# Fitting a helical minibinder to CtsR

The site on the transcriptional regulator CtsR poses a problem of mixed chemistry. A tyrosine and neighbouring valines offer hydrophobic surface, but they lie among serines, amides and positively charged side chains. A binder that covers such a patch also displaces water from polar groups, which then need new partners.

The target sequence is: MRFKNTSDHIEAYIKAILEQSGIVELQRSQLADTFQVVPSQINYVIKTRFTESRGYLVESKRGGGGYIRIGRIEFSNHHEMLRDLLYSVDEEVSQDIYEDVLKLLFEQELLTRQEMNLLLSVATDRVLGEGASFTRANMLRQLLQEVDRKGK

The starting design, a 71-residue minibinder, is: SEALRTLDRIGDTVRARVEAGDVRGGARYKERSMQRVLDDFPDDLSDPAVAASMEGLFAYQNELLEIIRAQ

Structure prediction before any mutation:
Amino acid sequence: MRFKNTSDHIEAYIKAILEQSGIVELQRSQLADTFQVVPSQINYVIKTRFTESRGYLVESKRGGGGYIRIGRIEFSNHHEMLRDLLYSVDEEVSQDIYEDVLKLLFEQELLTRQEMNLLLSVATDRVLGEGASFTRANMLRQLLQEVDRKGK
Amino acid sequence: SEALRTLDRIGDTVRARVEAGDVRGGARYKERSMQRVLDDFPDDLSDPAVAASMEGLFAYQNELLEIIRAQ
């Protein structure tokens, strides 16, 4: 296959791994060495070719490790419901509202009973303390996004 | 655009350093500067003119690396 430039070649290499394994975990230095390019070109490819709008989730480790993890975004069968719930989450979420949403997730088989009970137990006003309603809102938004992802 | 002007300045500076014999210093400057462009102009990276400039500078960088390795 002919590539217009090395950036396209790097992109194709990463996509081939994703097709075979479903996930890519690699070091920037390993890619740079393989393609004989500088790290900034690797960063450019990741930043421009593997975006959320294109259906990719990229996680990078800060510091000396320098690895990148790339996977495709997959959504649950309940995606529309979860998206609607996420949109409705206010800046503050009371303990009662948080409990109501978790019970709904349990009823929809998106959480096990044990998962629901554990998540409820760590999100009470007593545990979260000052600013609990703001923290709980952030926790609920994160939970809804994680539950919406298909697979693990 | 400001991203294109910045990329032009990066290219000019690196060429000047290489012509003065500072190939390694030019290469280090370029790598740092390209990373700053990625950080400072994220929305411009999808612009075809910016992408073409970025690709040209990456190709030049790879030539510089070959010169350095041959030494």

All structures and binding effects described here are computed predictions, and none is an experimental finding. Each trial mutates the current lead, meaning the best design so far, and is compared with it. Mutations are always in the binder, and CtsR residues are marked as the target's.

## The helical face against target S40 and Y44

Trial 1 combines F58Y and N62P in helix 3, and the pair is expected to hurt binding badly. Binder F58 rests against target S40, Q41 and Y44. Tyrosine keeps those contacts, reaches target V38 and adds hydrogen bonding to target S40. Proline, however, gives up the packing of N62 on target V37 and its hydrogen bond to target Q41. The binder shifts, and its Q61 and L65 leave target V38. Proline lacks the backbone NH that a helix needs, making it the likelier cause, though the mutations are not tested separately.

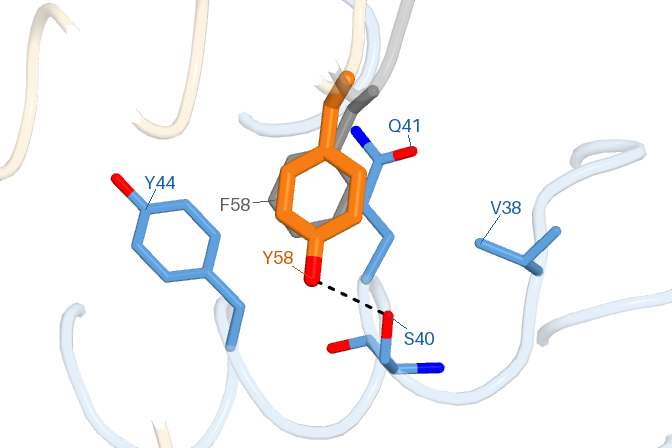
F58Y is shown with target V38, S40, Q41 and Y44, with the old side chain in gray, the new one in orange and target residues in blue. In every panel, a dashed line is a polar contact in that particular model; the text goes by what most predictions agree on, which may be fewer bonds.

Trial 2, L38I in helix 2, is expected to hurt severely. Leucine lies against target N43 and Y44, whereas the isoleucine variant cannot be placed reliably on the target. Moving the branch closer to the backbone may spoil the fit in this design, even at equal size.

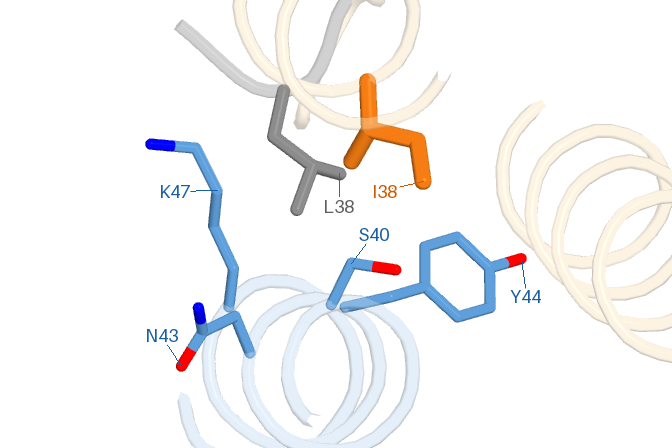
L38I is overlaid on the earlier design's pose beside target S40, N43, Y44 and K47.

Trial 3 makes L38F at the same position, and it too is expected to hurt greatly. The leucine's packing on target N43 and Y44 gives way to an uncertain binding arrangement. A rigid ring may be too bulky here, and hydrophobicity alone appears insufficient.

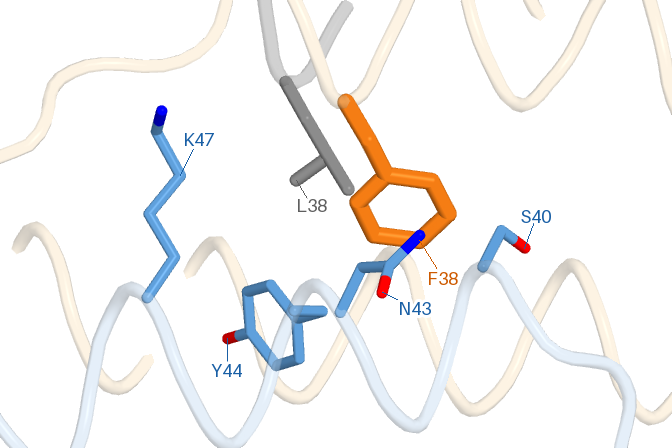
L38F is laid onto the earlier pose with target S40, N43, Y44 and K47.

## The polar contacts and the connecting loop

In trial 4, E55K in helix 3 is expected to hurt by a wide margin. The glutamate touches target N5, hydrogen-bonds to target S7 and forms a salt bridge with target R49. With lysine, no dependable complex emerges, plausibly because a positive charge now faces the arginine.

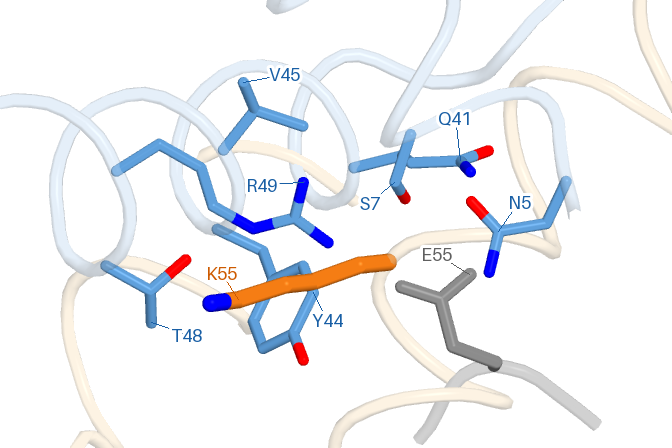
E55K is superimposed on the earlier pose among target residues including N5, S7 and R49.

Trial 5 introduces Q35F in helix 2 and is expected to hurt badly. Glutamine hydrogen-bonds to target N43, which a phenyl ring cannot do, and the variant's placement becomes uncertain. Both lost polarity and added bulk could contribute.

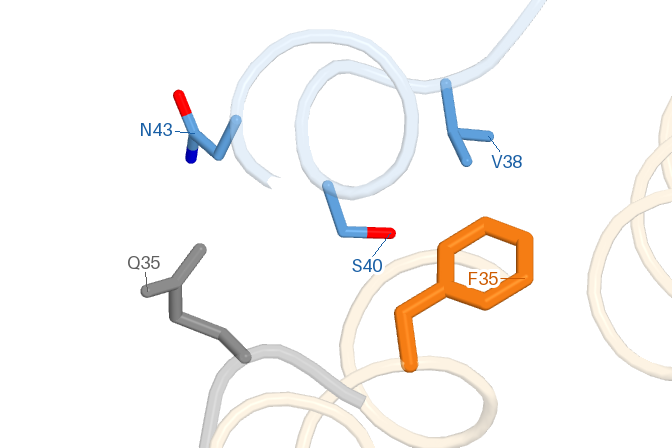
Q35F is overlaid on the earlier pose near target V38, S40 and N43.

Trial 6, P42A in the loop between helices 2 and 3, is expected to make little difference. Either residue only grazes target K47. Binder N62 loses its contacts with target V37 and Q41 at no evident cost, which suggests that losing them is not the whole explanation for trial 1. The mutation is not kept.

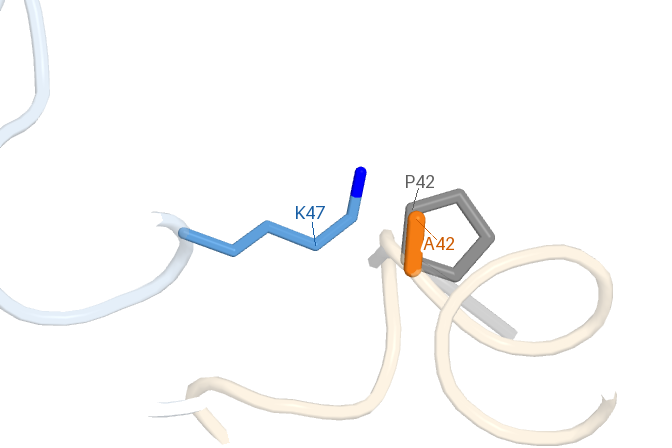
P42A is shown beside target K47.

With E55S, trial 7 is expected to hurt severely. Serine holds none of the glutamate's contacts with target N5, S7 and R49. The binder moves, and its N62 parts from target V37 and Q41. Since a neutral residue also fares poorly, the glutamate's reach and negative charge probably matter in their own right.

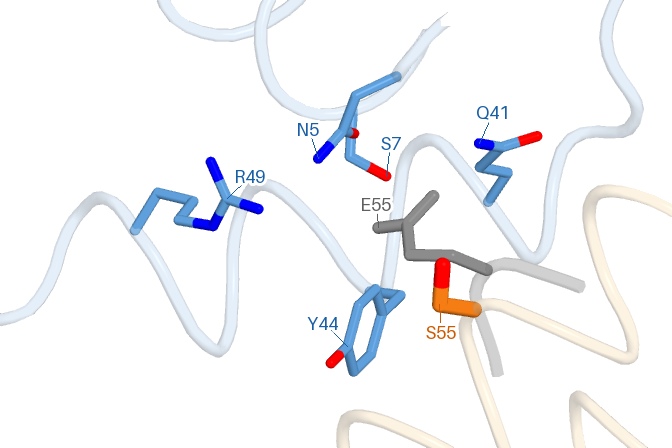
E55S is shown with target N5, S7, Q41, Y44 and R49.

Trial 8 tests Q35T, which is expected to hurt greatly. The glutamine design bonds to target N43, but the threonine variant has no trustworthy bound position. Although polar, threonine is short and branched and may be unable to stand in for an amide.

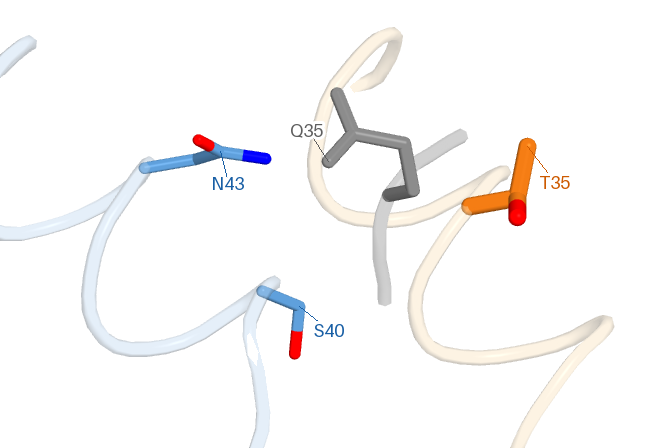
Q35T is laid onto the earlier pose beside target S40 and N43.

## Packing around target Y44 and V38

Trial 9 pairs A51I with F58T in helix 3 and is expected to hurt badly. Binder A51 only brushes target Y44, while F58 covers target S40, Q41 and Y44. The variant cannot be positioned with confidence. Removing the ring plausibly leaves a hollow in the interface, but crowding by isoleucine cannot be excluded. The starting design is still the current lead.

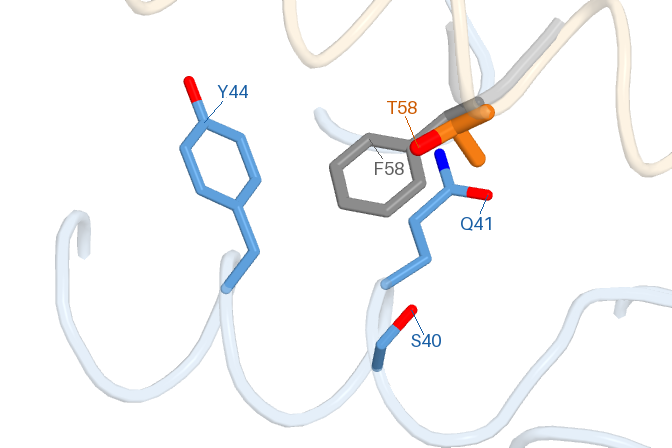
F58T is superimposed on the earlier pose with target S40, Q41 and Y44.

Trial 10 combines L38I in helix 2 with Q61G in helix 3, and together they are expected to help. Binder residue 38 keeps target Y44 and exchanges target N43 for K47. Glycine gives up most of the glutamine's contact with target V38. Meanwhile binder Q35 gains packing on target N43, and binder N62 gains a hydrogen bond to the backbone of target V38.

L38I alone is strongly unfavourable in trial 2, so Q61G makes the difference when isoleucine is present. Removing the glutamine side chain may let the helices settle into a position that suits I38. Whether glycine would help alone is untested. Both mutations enter the current lead.

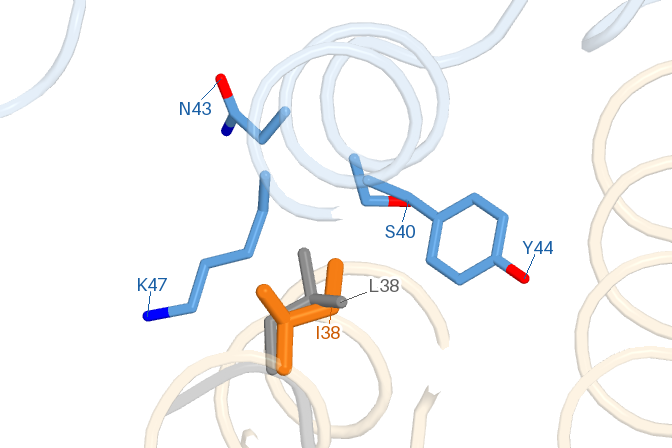
L38I is shown with target S40, N43, Y44 and K47.

## Helix 2 and the adjoining loop

In trial 11, E31D in helix 2 and F41M in the loop are expected to hurt. Aspartate preserves the glutamate's hydrogen bonding to the side chain and backbone of target S40, but loses its packing on target V38 and S40. Binder F41 has no stable target contact, whereas methionine meets target Y44 and bonds through its backbone to target K47. Binder N62 loses its bond to the backbone of target V38. The new contacts apparently fail to offset the costs, and neither mutation is kept.

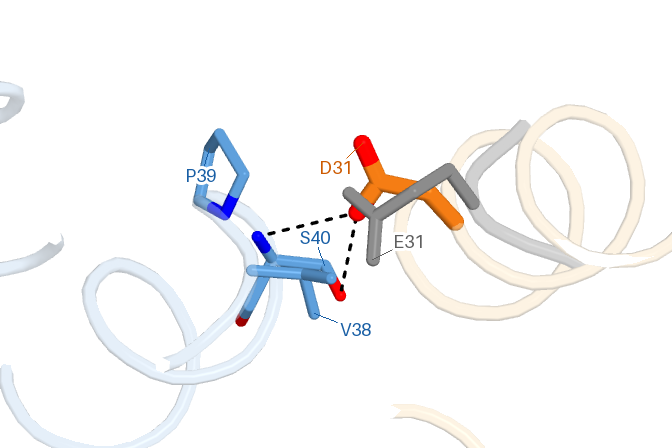
E31D is shown beside target V38, P39 and S40.

Trial 12, D40E in helix 2, is expected to leave binding about the same. Neither acid engages the target consistently, so extra length at the same charge has little to act on. The current lead stands.

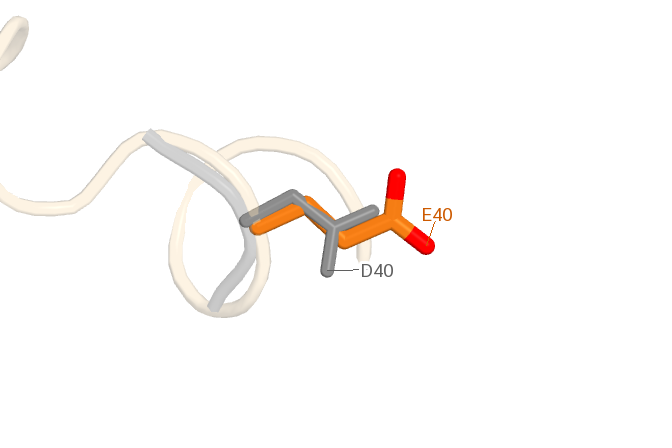
D40E is shown with no target residue near enough to draw.

Trial 13 makes K30H in helix 2, a mutation expected to help. Lysine and histidine both merely skim target V38, so direct contact does not explain the gain. Nearby, binder E31 moves its packing from target V38 to P39, and binder F58 gains target V38. A small adjustment of the interface may be responsible. H30 joins I38 and G61 in the current lead.

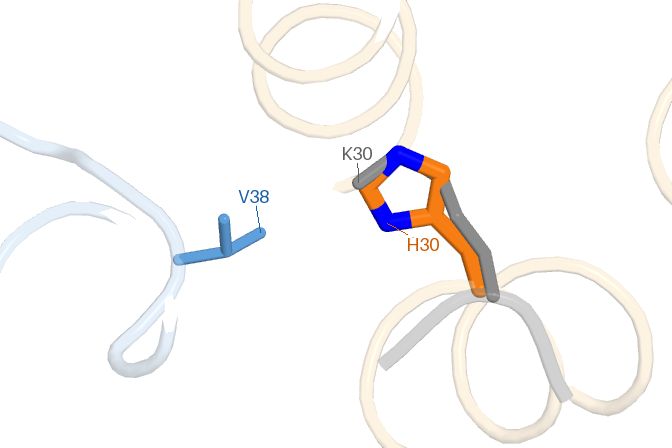
K30H is shown next to target V38.

Trial 14 brings together Q35N in helix 2 and L45K in the loop, and is expected neither to help nor to hurt. Asparagine retains the hydrogen bond to target N43, while its packing moves to target S40. Lysine abandons the leucine's contacts with target Y44, K47 and T48, but binder F41 now meets target Y44, perhaps compensating. Binder E31 returns from target P39 to V38, which binder F58 releases. Set against Q35F and Q35T, this suggests that an amide is what suits position 35. The pair is not carried forward.

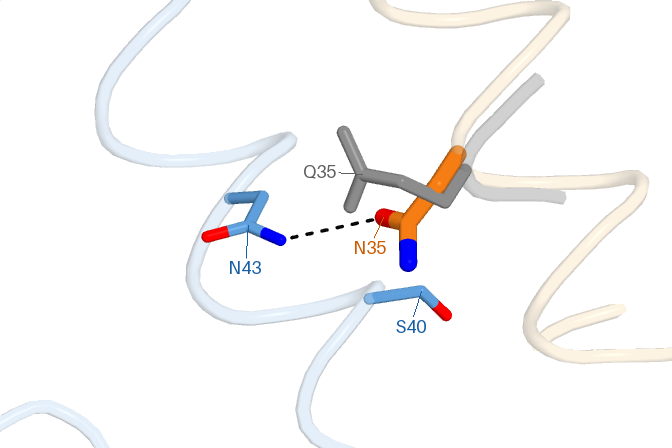
Q35N is shown with target S40 and N43.

## The flanks and centre of the interface

Trial 15 places E55M and R69I in helix 3, and the combination is expected to hurt. Methionine still touches target N5 but loses the hydrogen bond to target S7 and the salt bridge with target R49. Isoleucine loses the hydrogen bond that R69 makes to target Q36 in the current lead. The cost cannot be divided between them, although it agrees with the other replacements of E55.

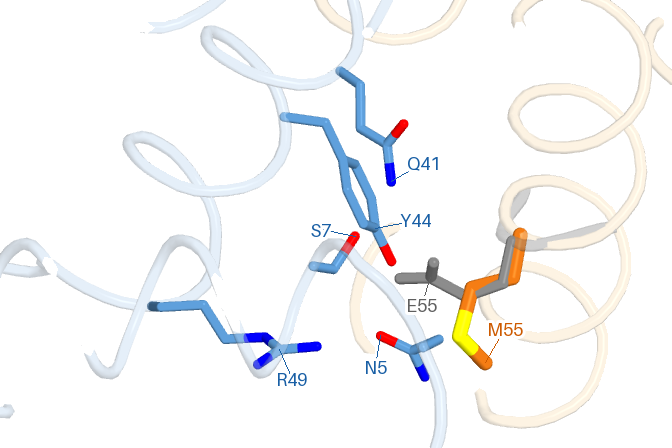
E55M is shown among target N5, S7, Q41, Y44 and R49.

For trial 16, the loop mutation D44S is expected to have little effect. Neither side chain makes lasting contact with the target, and binder L65 slips off target V37 without a clear penalty. The current lead keeps D44.

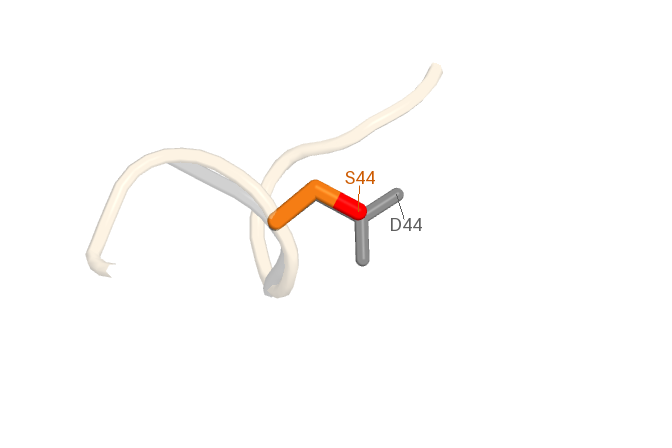
D44S is shown without target residues, as none lies close enough.

Trial 17 tests E31D alone, and binding is expected to stay much the same. Aspartate loses packing on target S40 but keeps target P39 and the hydrogen bonding to the side chain and backbone of target S40. This points toward F41M, or the combination, as the trouble in trial 11, although the lead has since acquired H30. E31 is retained.

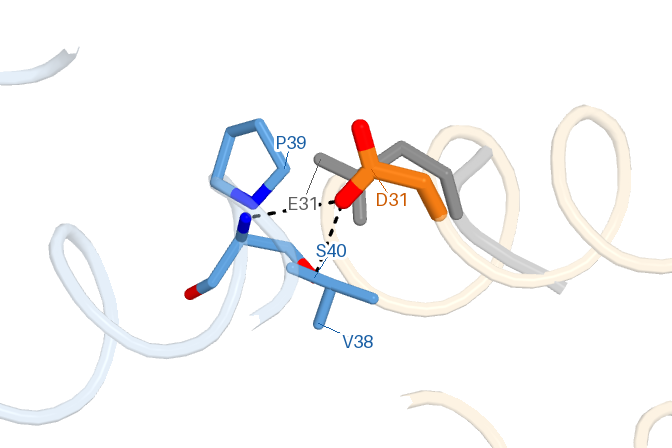
E31D is shown with target V38, P39 and S40.

Trial 18 joins I38M in helix 2 to L65Q in helix 3, with no appreciable change expected. Methionine keeps the isoleucine's contacts with target S40, Y44 and K47 and adds target N43. Glutamine lies against target V38, where leucine lies against target V37. Binder E31 moves from target P39 to V38, while binder Q35 and F58 lose their packing on target N43 and V38 respectively. Contacts seem to be redistributed without net benefit, and the pair is not kept.

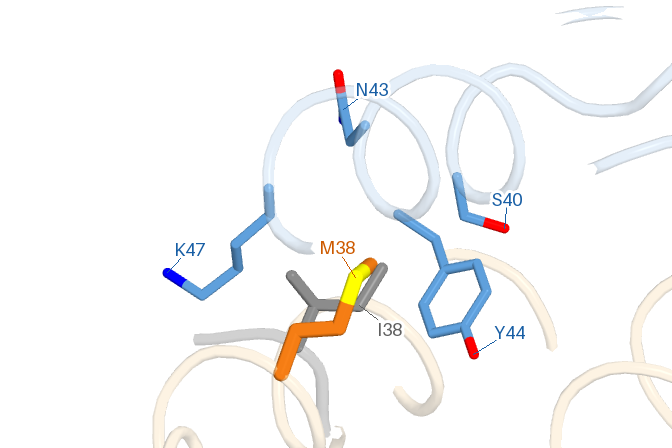
I38M is shown beside target S40, N43, Y44 and K47.

## The whole interface

The best design overall comes from trial 13 and carries K30H, L38I and Q61G. It is predicted to bind far better than the starting design, and its interface is modelled with confidence.

Its sequence is: SEALRTLDRIGDTVRARVEAGDVRGGARYHERSMQRVIDDFPDDLSDPAVAASMEGLFAYGNELLEIIRAQ

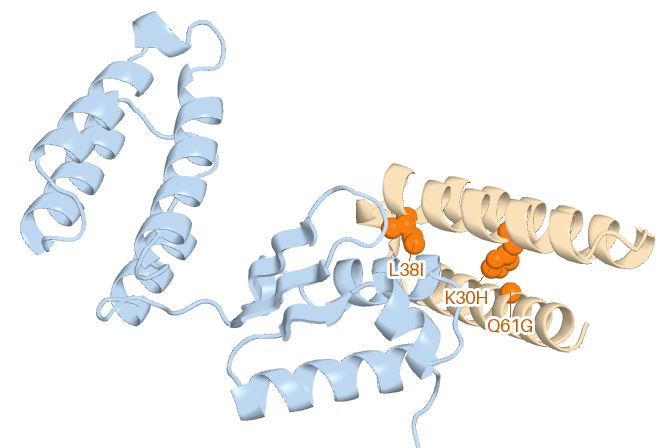
The whole final complex is shown with the target in pale blue, the binder in pale orange and the side chains that differ from the start as orange spheres.

The predictions favour a hydrophobic centre around target Y44, supplied by binder I38, L45, M54 and F58, with the ring of F58 also spanning target V38, S40 and Q41. Shape at binder position 38 depends on its surroundings: isoleucine is favoured together with G61, and methionine is tolerated in a variant that also carries Q65. Histidine is preferred to lysine at binder position 30, apparently for indirect reasons.

Around that centre, the predictions favour matched polar partners: glutamate at binder position 55 for target S7 and R49, an amide at 35 for target N43, and either acid at 31 for target S40. Binder N62, L65 and R69 line the target loop from Q36 to V38, though some of their contacts can lapse at little cost. The substitutions tried at binder positions 40, 42 and 44 matter little.

The predictions argue against removing or reversing the charge at binder position 55, placing phenylalanine or threonine at 35, and putting phenylalanine or isoleucine at 38 while Q61 remains. With less certainty, since the evidence comes from paired mutations, they also disfavour a small residue at 58 and a proline within helix 3.